The target was a STAS/SEC14 domain-containing protein from Polyangium.

Target sequence: MAGPTPGQRRQFGEQVAWTEAPNLFGMRLSGKVDGPSLGELVAYQVSFSAGKDHIFVLCDLSAVTGATIEARRVLQETRHTTAITHVCFGAKFTTRIFAEMVVRAARILGSSQPDMQILFFSTEAEARAYIAHARPPRRARRP

Starting binder: NKDELEKKIDEAASELARYLLEFRRRKRDDDDDDDDYTFDSFSDEEKEKLWEFIFKILRAAFRLFGGNIPNLRSFLRYLVFALQEADNQ

This is the structural model for those sequences.
Amino acid sequence: MAGPTPGQRRQFGEQVAWTEAPNLFGMRLSGKVDGPSLGELVAYQVSFSAGKDHIFVLCDLSAVTGATIEARRVLQETRHTTAITHVCFGAKFTTRIFAEMVVRAARILGSSQPDMQILFFSTEAEARAYIAHARPPRRARRP
Amino acid sequence: NKDELEKKIDEAASELARYLLEFRRRKRDDDDDDDDYTFDSFSDEEKEKLWEFIFKILRAAFRLFGGNIPNLRSFLRYLVFALQEADNQ
């Protein structure tokens, strides 16, 4: 009972999402993720991102065991109007190695997209440490 | 057509996952301390095999996403689910 009070926490099936001002959207995926639940979660993410130049999505993958075809298509069909950095943690060994190889493959293919922003860490502490340092405060910006 | 590409991605992801899980199992027999494996932990022969799996997956994904990688983030998010599912069989 003695835990932080997130800005707003919502549950979509077994998935949990919350916000942390100003620009962090958190989620925990569990079990086999279905299309309707993920669709509602993504709508909540889009609502949070409105009017912002960039958000971090902190994603706990430790309990996810898969996704339906419809859920995977939700991710493919979602339009991104805000720049997003996905910071994931808790992924299985196979996913961690795969993600590392895809980043290397992207470099070999000459695809160094500035908005390729999905990162994998072992723990939430590591993921949050990255977020804390990725966007230093700026008081003024020159063109 | 789209269904067929998705099936090819799932099959290749399952093959990759099985190979990686078999690798981890063999290494546990040789070393009980830590399995802090990265891509650099693999031998040249193992890396070559892993690249075969990766290029198979990437080719199918390129066709699924219209023949290029304009949105690598969406590509990676799609594949993460396939690999998590293959790992959990």

All structures were generated by a model and all binding effects predicted from them, not measured.

## Pro70Phe and Leu83Val

The binder's Pro70, in a loop, made no lasting contact, while Leu83 in helix 3 lay against target Thr95 and Phe98. Against the starting design, the variant won on predicted affinity and became the incumbent. Val83 met target Thr94 and Phe98, and Phe70 found no steady partner. A compact side chain may have suited position 83, though either change could have been responsible.

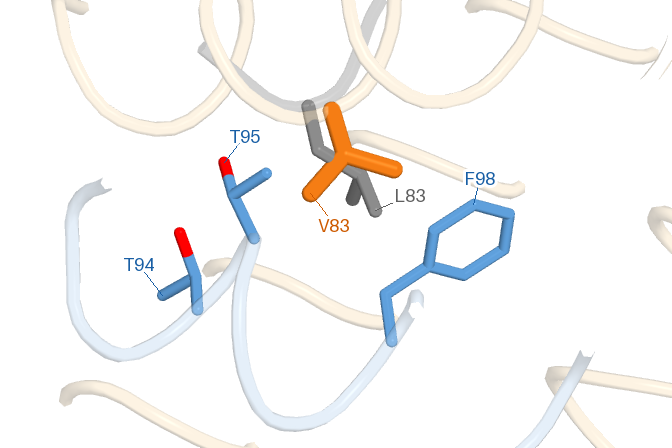
Leu83Val beside target Thr94, Thr95 and Phe98, with the old side chain gray, the new one orange and target residues blue. In every panel, a dashed line is a polar contact in that particular model; the discussion ignores those that don't recur across predictions.

## Arg24Met and Ser74Ala

Arg24 in helix 1 rested on target Phe93, and Ser74 in helix 3 hydrogen-bonded to the backbone of target Leu75. Our model estimated that the changes left binding about the same, so the incumbent stayed. Met24 kept the aromatic contact and Ala74 only grazed Leu75, suggesting that neither the charge nor the hydroxyl was essential.

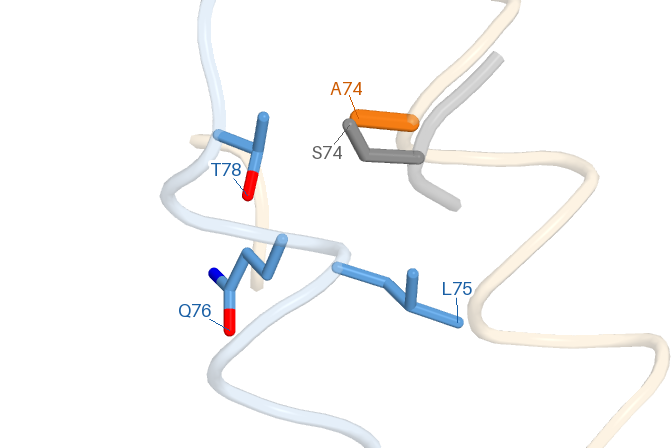
Ser74Ala near target Leu75, Gln76 and Thr78.

## Asp40His and Leu50Ser

The loop residue Asp40 formed a salt bridge with target Arg104, and Leu50 in helix 2 covered target Met101. The changes were predicted to disfavor complex formation strongly and were dropped. The model could not place the variant reliably, perhaps because it had surrendered both a charge pair and a hydrophobic contact.

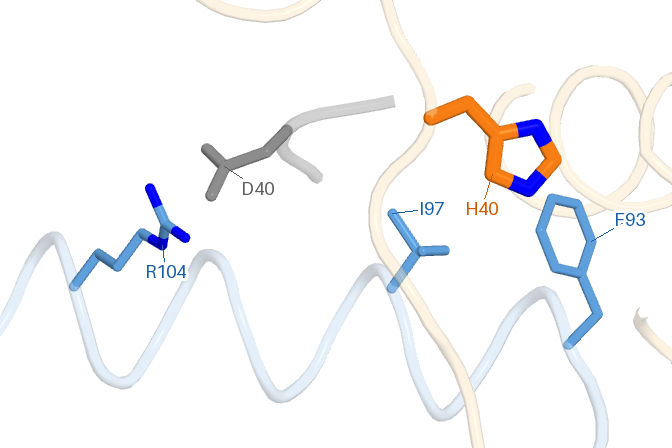
Asp40His, laid onto the earlier design's pose, near target Phe93, Ile97 and Arg104.

## Leu79Val and Val83Tyr

Both helix 3 residues touched target Phe98, and Val83 also met target Thr94. Against the incumbent, this variant lost on predicted affinity. Both new residues still reached Phe98, and Tyr83 added target Thr95, but binder Asp87 no longer nestled against Thr94. The bulky ring may have crowded the site.

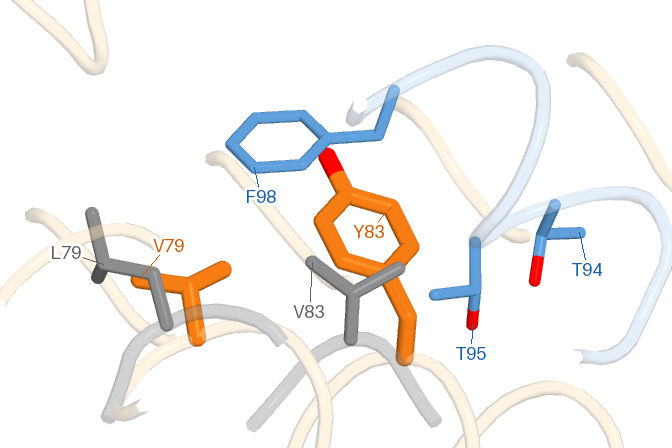
Val83Tyr and Leu79Val beside target Thr94, Thr95 and Phe98.

## Lys2Tyr and Asp87Glu

Lys2 in helix 1 had no regular partner; Asp87 in helix 3 touched target Lys92 and hydrogen-bonded to target Thr94. Our model estimated that the changes diminished binding, and neither was kept. Tyr2 brushed target Arg73 and Gln76, while Glu87 retained the old contacts and added a bond to the Thr94 backbone. These contacts did not explain the loss.

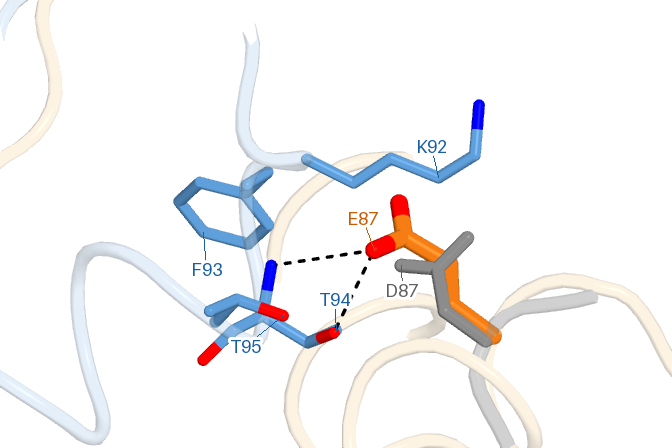
Asp87Glu among target Lys92, Phe93, Thr94 and Thr95.

## Trp51Ile and Phe70Tyr

Trp51 in helix 2 spanned target Met101 and Ala105, while Phe70 still lacked a steady contact. Complex formation was predicted to suffer greatly, and the incumbent stood. Ile51 scarcely reached Met101, and Tyr70 remained unengaged. The smaller side chain probably could not replace the indole's broad face.

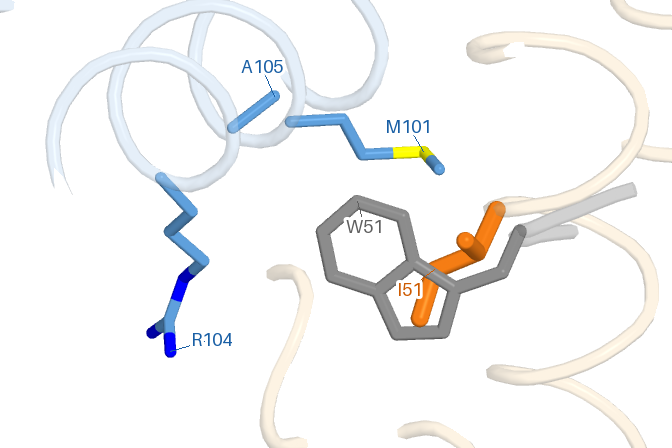
Trp51Ile near target Met101, Arg104 and Ala105.

## Leu50Ile and Gln84His

Leu50 lay on target Met101. Gln84 in helix 3 touched target Val64 and Lys92, hydrogen-bonding to Thr95 and the Val64 backbone. The variant fell behind the incumbent in predicted affinity. His84 preserved those interactions, but Ile50 nearly lost Met101, so the altered branching at position 50 was a plausible cause.

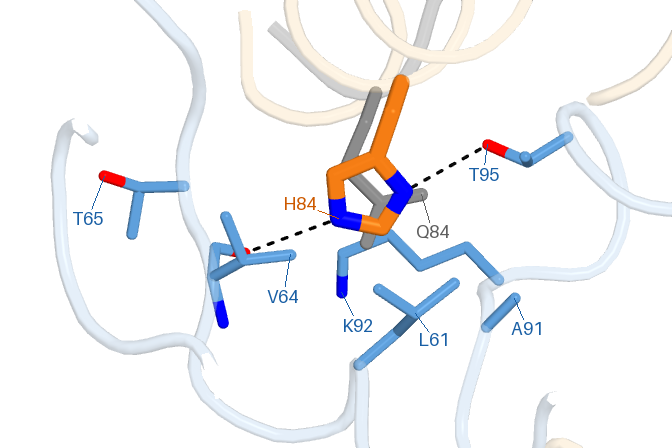
Gln84His among target Val64, Lys92 and Thr95.

## Trp51Val and Glu85Asn

Trp51 covered target Met101 and Ala105, and Glu85 in helix 3 formed salt bridges with target Lys32 and Arg72. By our model's estimate, the changes weakened binding, and both were discarded. Val51 made only glancing contact with Met101. Asn85 bonded to the backbone of target Ala67, which probably could not repay the lost charge pairing and hydrophobic cover.

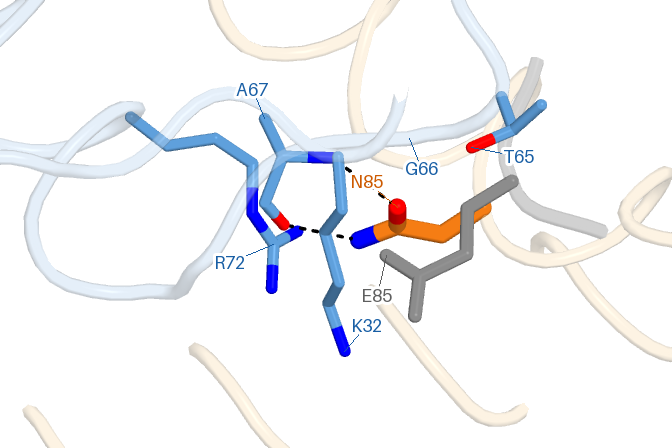
Glu85Asn near target Lys32, Ala67 and Arg72.

## Asp36Asn and Tyr78Lys

The loop residue Asp36 had no persistent contact, whereas Tyr78 in helix 3 leaned on target Arg72. The changes were predicted to disfavor the complex severely and were rejected. No dependable binding arrangement emerged. Lysine would have replaced an aromatic ring with a positive charge beside arginine, a possible source of repulsion.

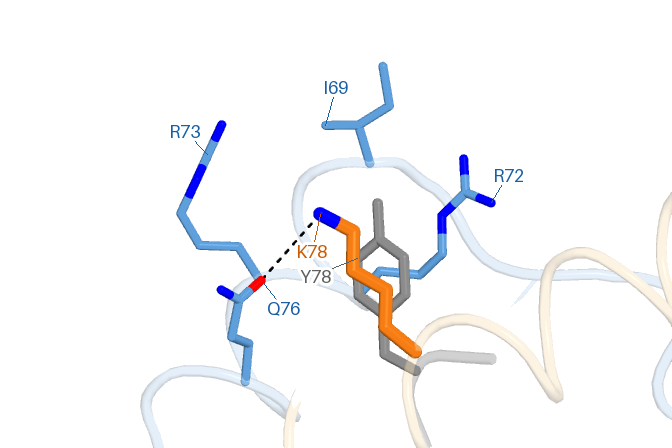
Tyr78Lys near target Ile69, Arg72, Arg73 and Gln76.

## Leu16Met and Gln84Ile

Leu16 in helix 1 touched target Phe98, and Gln84 held its hydrogen bonds to target Val64 and Thr95. The variant beat the incumbent on predicted affinity and replaced it. Met16 stayed on Phe98, while Ile84 fitted against target Val64, Gly66 and Thr95. Nonpolar packing apparently could stand in for the hydrogen bonds, although Met16 may also have contributed.

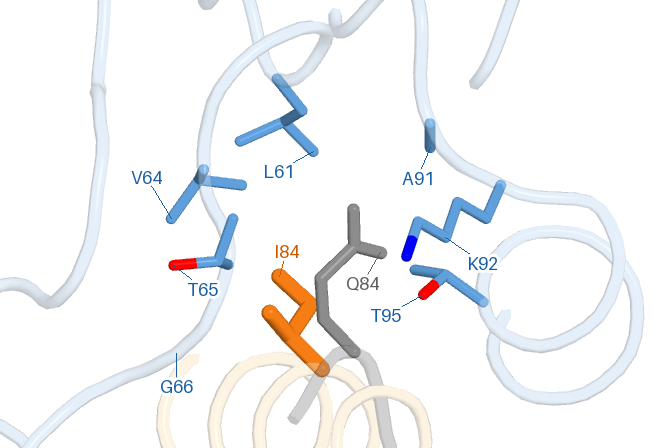
Gln84Ile among target Val64, Gly66 and Thr95.

## Asn71Asp and Arg73Pro

The loop residue Asn71 skimmed target Thr78, Arg79 and His80. Binder Arg73 in helix 3 lay along target His80, Ile84 and His86 and bonded to the Thr82 backbone. Our model estimated little change in binding, and the incumbent remained. Asp71 stayed peripheral and Pro73 merely grazed His86, so the arginine's contacts seemed dispensable.

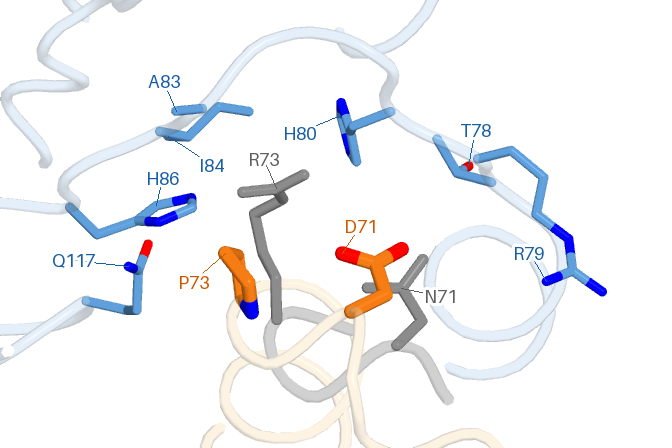
Arg73Pro and Asn71Asp near target Thr78, Arg79, His80, Ile84 and His86.

## Phe39Lys and Asp87Gln

The loop residue Phe39 sat against target Glu100, Met101 and Arg104, its backbone bonded to Glu100. Asp87 hydrogen-bonded to target Thr94. The changes were expected to hinder complex formation greatly and were not retained. The variant's placement was uncertain. Losing the ring and putting a cation near Arg104 may have hurt, but Gln87 could have shared the blame.

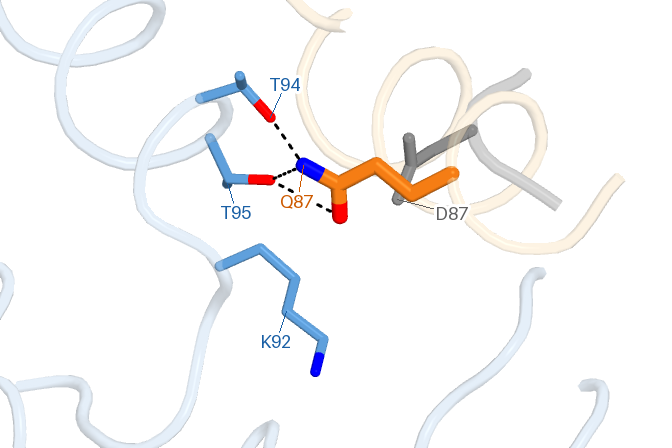
Asp87Gln near target Lys92, Thr94 and Thr95.

## Arg73Pro and Arg77Met

Binder Arg73 held the contacts described above, and Arg77 in helix 3 touched target Leu75 and His86 and hydrogen-bonded to His80. The variant won on predicted affinity, becoming the incumbent. Pro73 met target Ile84, Met77 kept His86, and binder Ser74 took up a bond to His80. Since Pro73 had brought no gain alongside Asp71, methionine probably helped, perhaps by sparing a charge from partial burial.

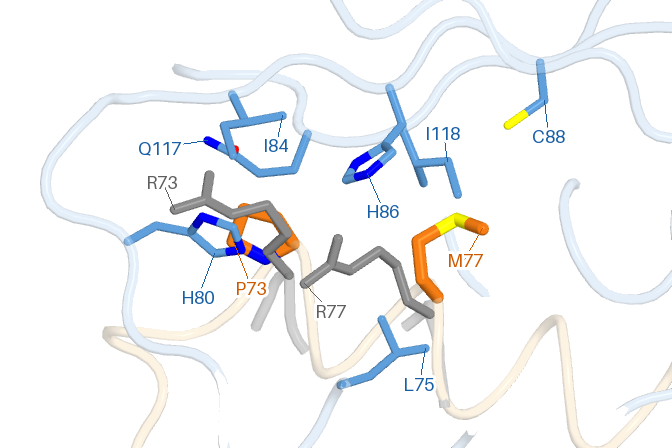
Arg73Pro and Arg77Met near target Leu75, His80, Ile84 and His86.

## Leu72Asp and Val80Ile

The loop residue Leu72 now had no stable partner, and Val80 in helix 3 only loosely reached target Leu61, Thr95, Phe98, Ile118 and Phe120. Our model estimated that the changes boosted binding, and both were carried forward. Ile80 settled against Thr95, Phe98 and Phe120, its extra carbon plausibly filling spare room. Asp72 just brushed target Gln117, while binder Phe70 gained target Ala105 and Ala106.

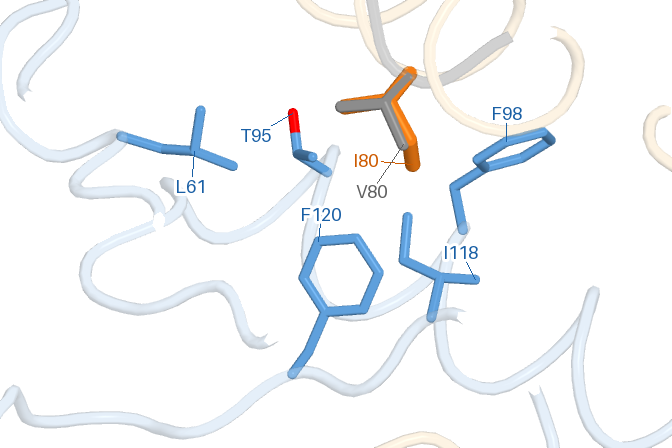
Val80Ile among target Leu61, Thr95, Phe98, Ile118 and Phe120.

## Leu76Gly and Tyr78Phe

In helix 3, Leu76 touched target Ile118 and Tyr78 rested on target Arg72. The changes were predicted to disfavor complex formation and were set aside. Phe78 kept Arg72 and added target Leu75 and Gln76, but Gly76 hardly reached Ile118. Glycine may have left a gap and loosened the helix.

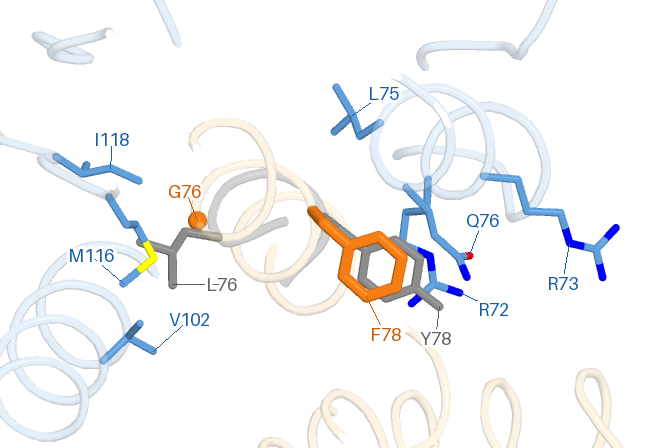
Tyr78Phe and Leu76Gly near target Arg72, Leu75, Gln76 and Ile118.

## Asn71Lys and Ser74Asp

Asn71 lightly touched target Ser111, Gln113 and Gln117, and Ser74 hydrogen-bonded to target His80. The variant roughly tied on predicted affinity, leaving the incumbent in place. Lys71 grazed Gln113, while Asp74 kept the His80 bond and met target Leu75 and Thr78. Both positions again appeared tolerant.

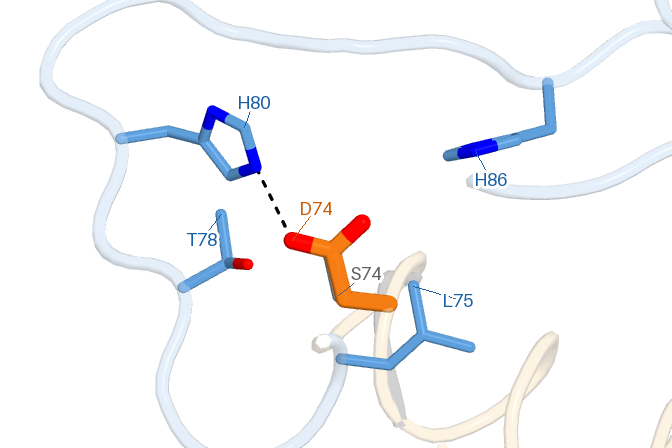
Ser74Asp among target Leu75, Thr78, His80 and His86.

## What the predictions favored

The best design carried Leu16Met, Pro70Phe, Leu72Asp, Arg73Pro, Arg77Met, Val80Ile, Leu83Val and Gln84Ile, and was predicted to bind far better than the start.

Final binder: NKDELEKKIDEAASEMARYLLEFRRRKRDDDDDDDDYTFDSFSDEEKEKLWEFIFKILRAAFRLFGGNIFNDPSFLMYLIFAVIEADNQ

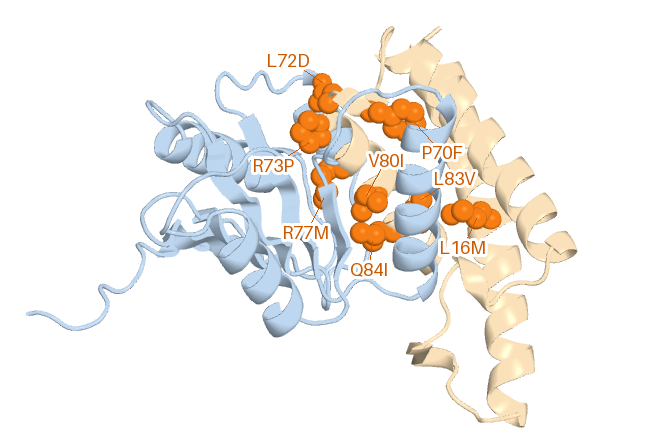
The final complex, with the target pale blue, the binder pale orange and side chains differing from the start as orange spheres.

Although paired changes left individual credit uncertain, the predictions favored well-fitted nonpolar side chains on helix 3. Leu76 and Met77 met target Ile118, while Leu79, Ile80 and Val83 gathered around target Phe98, and Ile84 lay against target Val64 and Thr95. Along the target helix bearing Met101, they favored leucine at binder position 50 and aromatic rings at 39 and 51, with Phe70 ultimately covering target Val102 to Leu109.

Around this core, the preferred designs kept binder Asp40 opposite Arg104, Glu85 opposite Lys32, Tyr78 against Arg72 and Asp87 bonded to Thr94. Binder positions 24, 71 and 74 tolerated the substitutions tried. The predictions argued against shrinking Trp51 or Leu76, placing a bulky ring at 83, removing the salt-bridging acids, or putting lysine beside the target's arginines.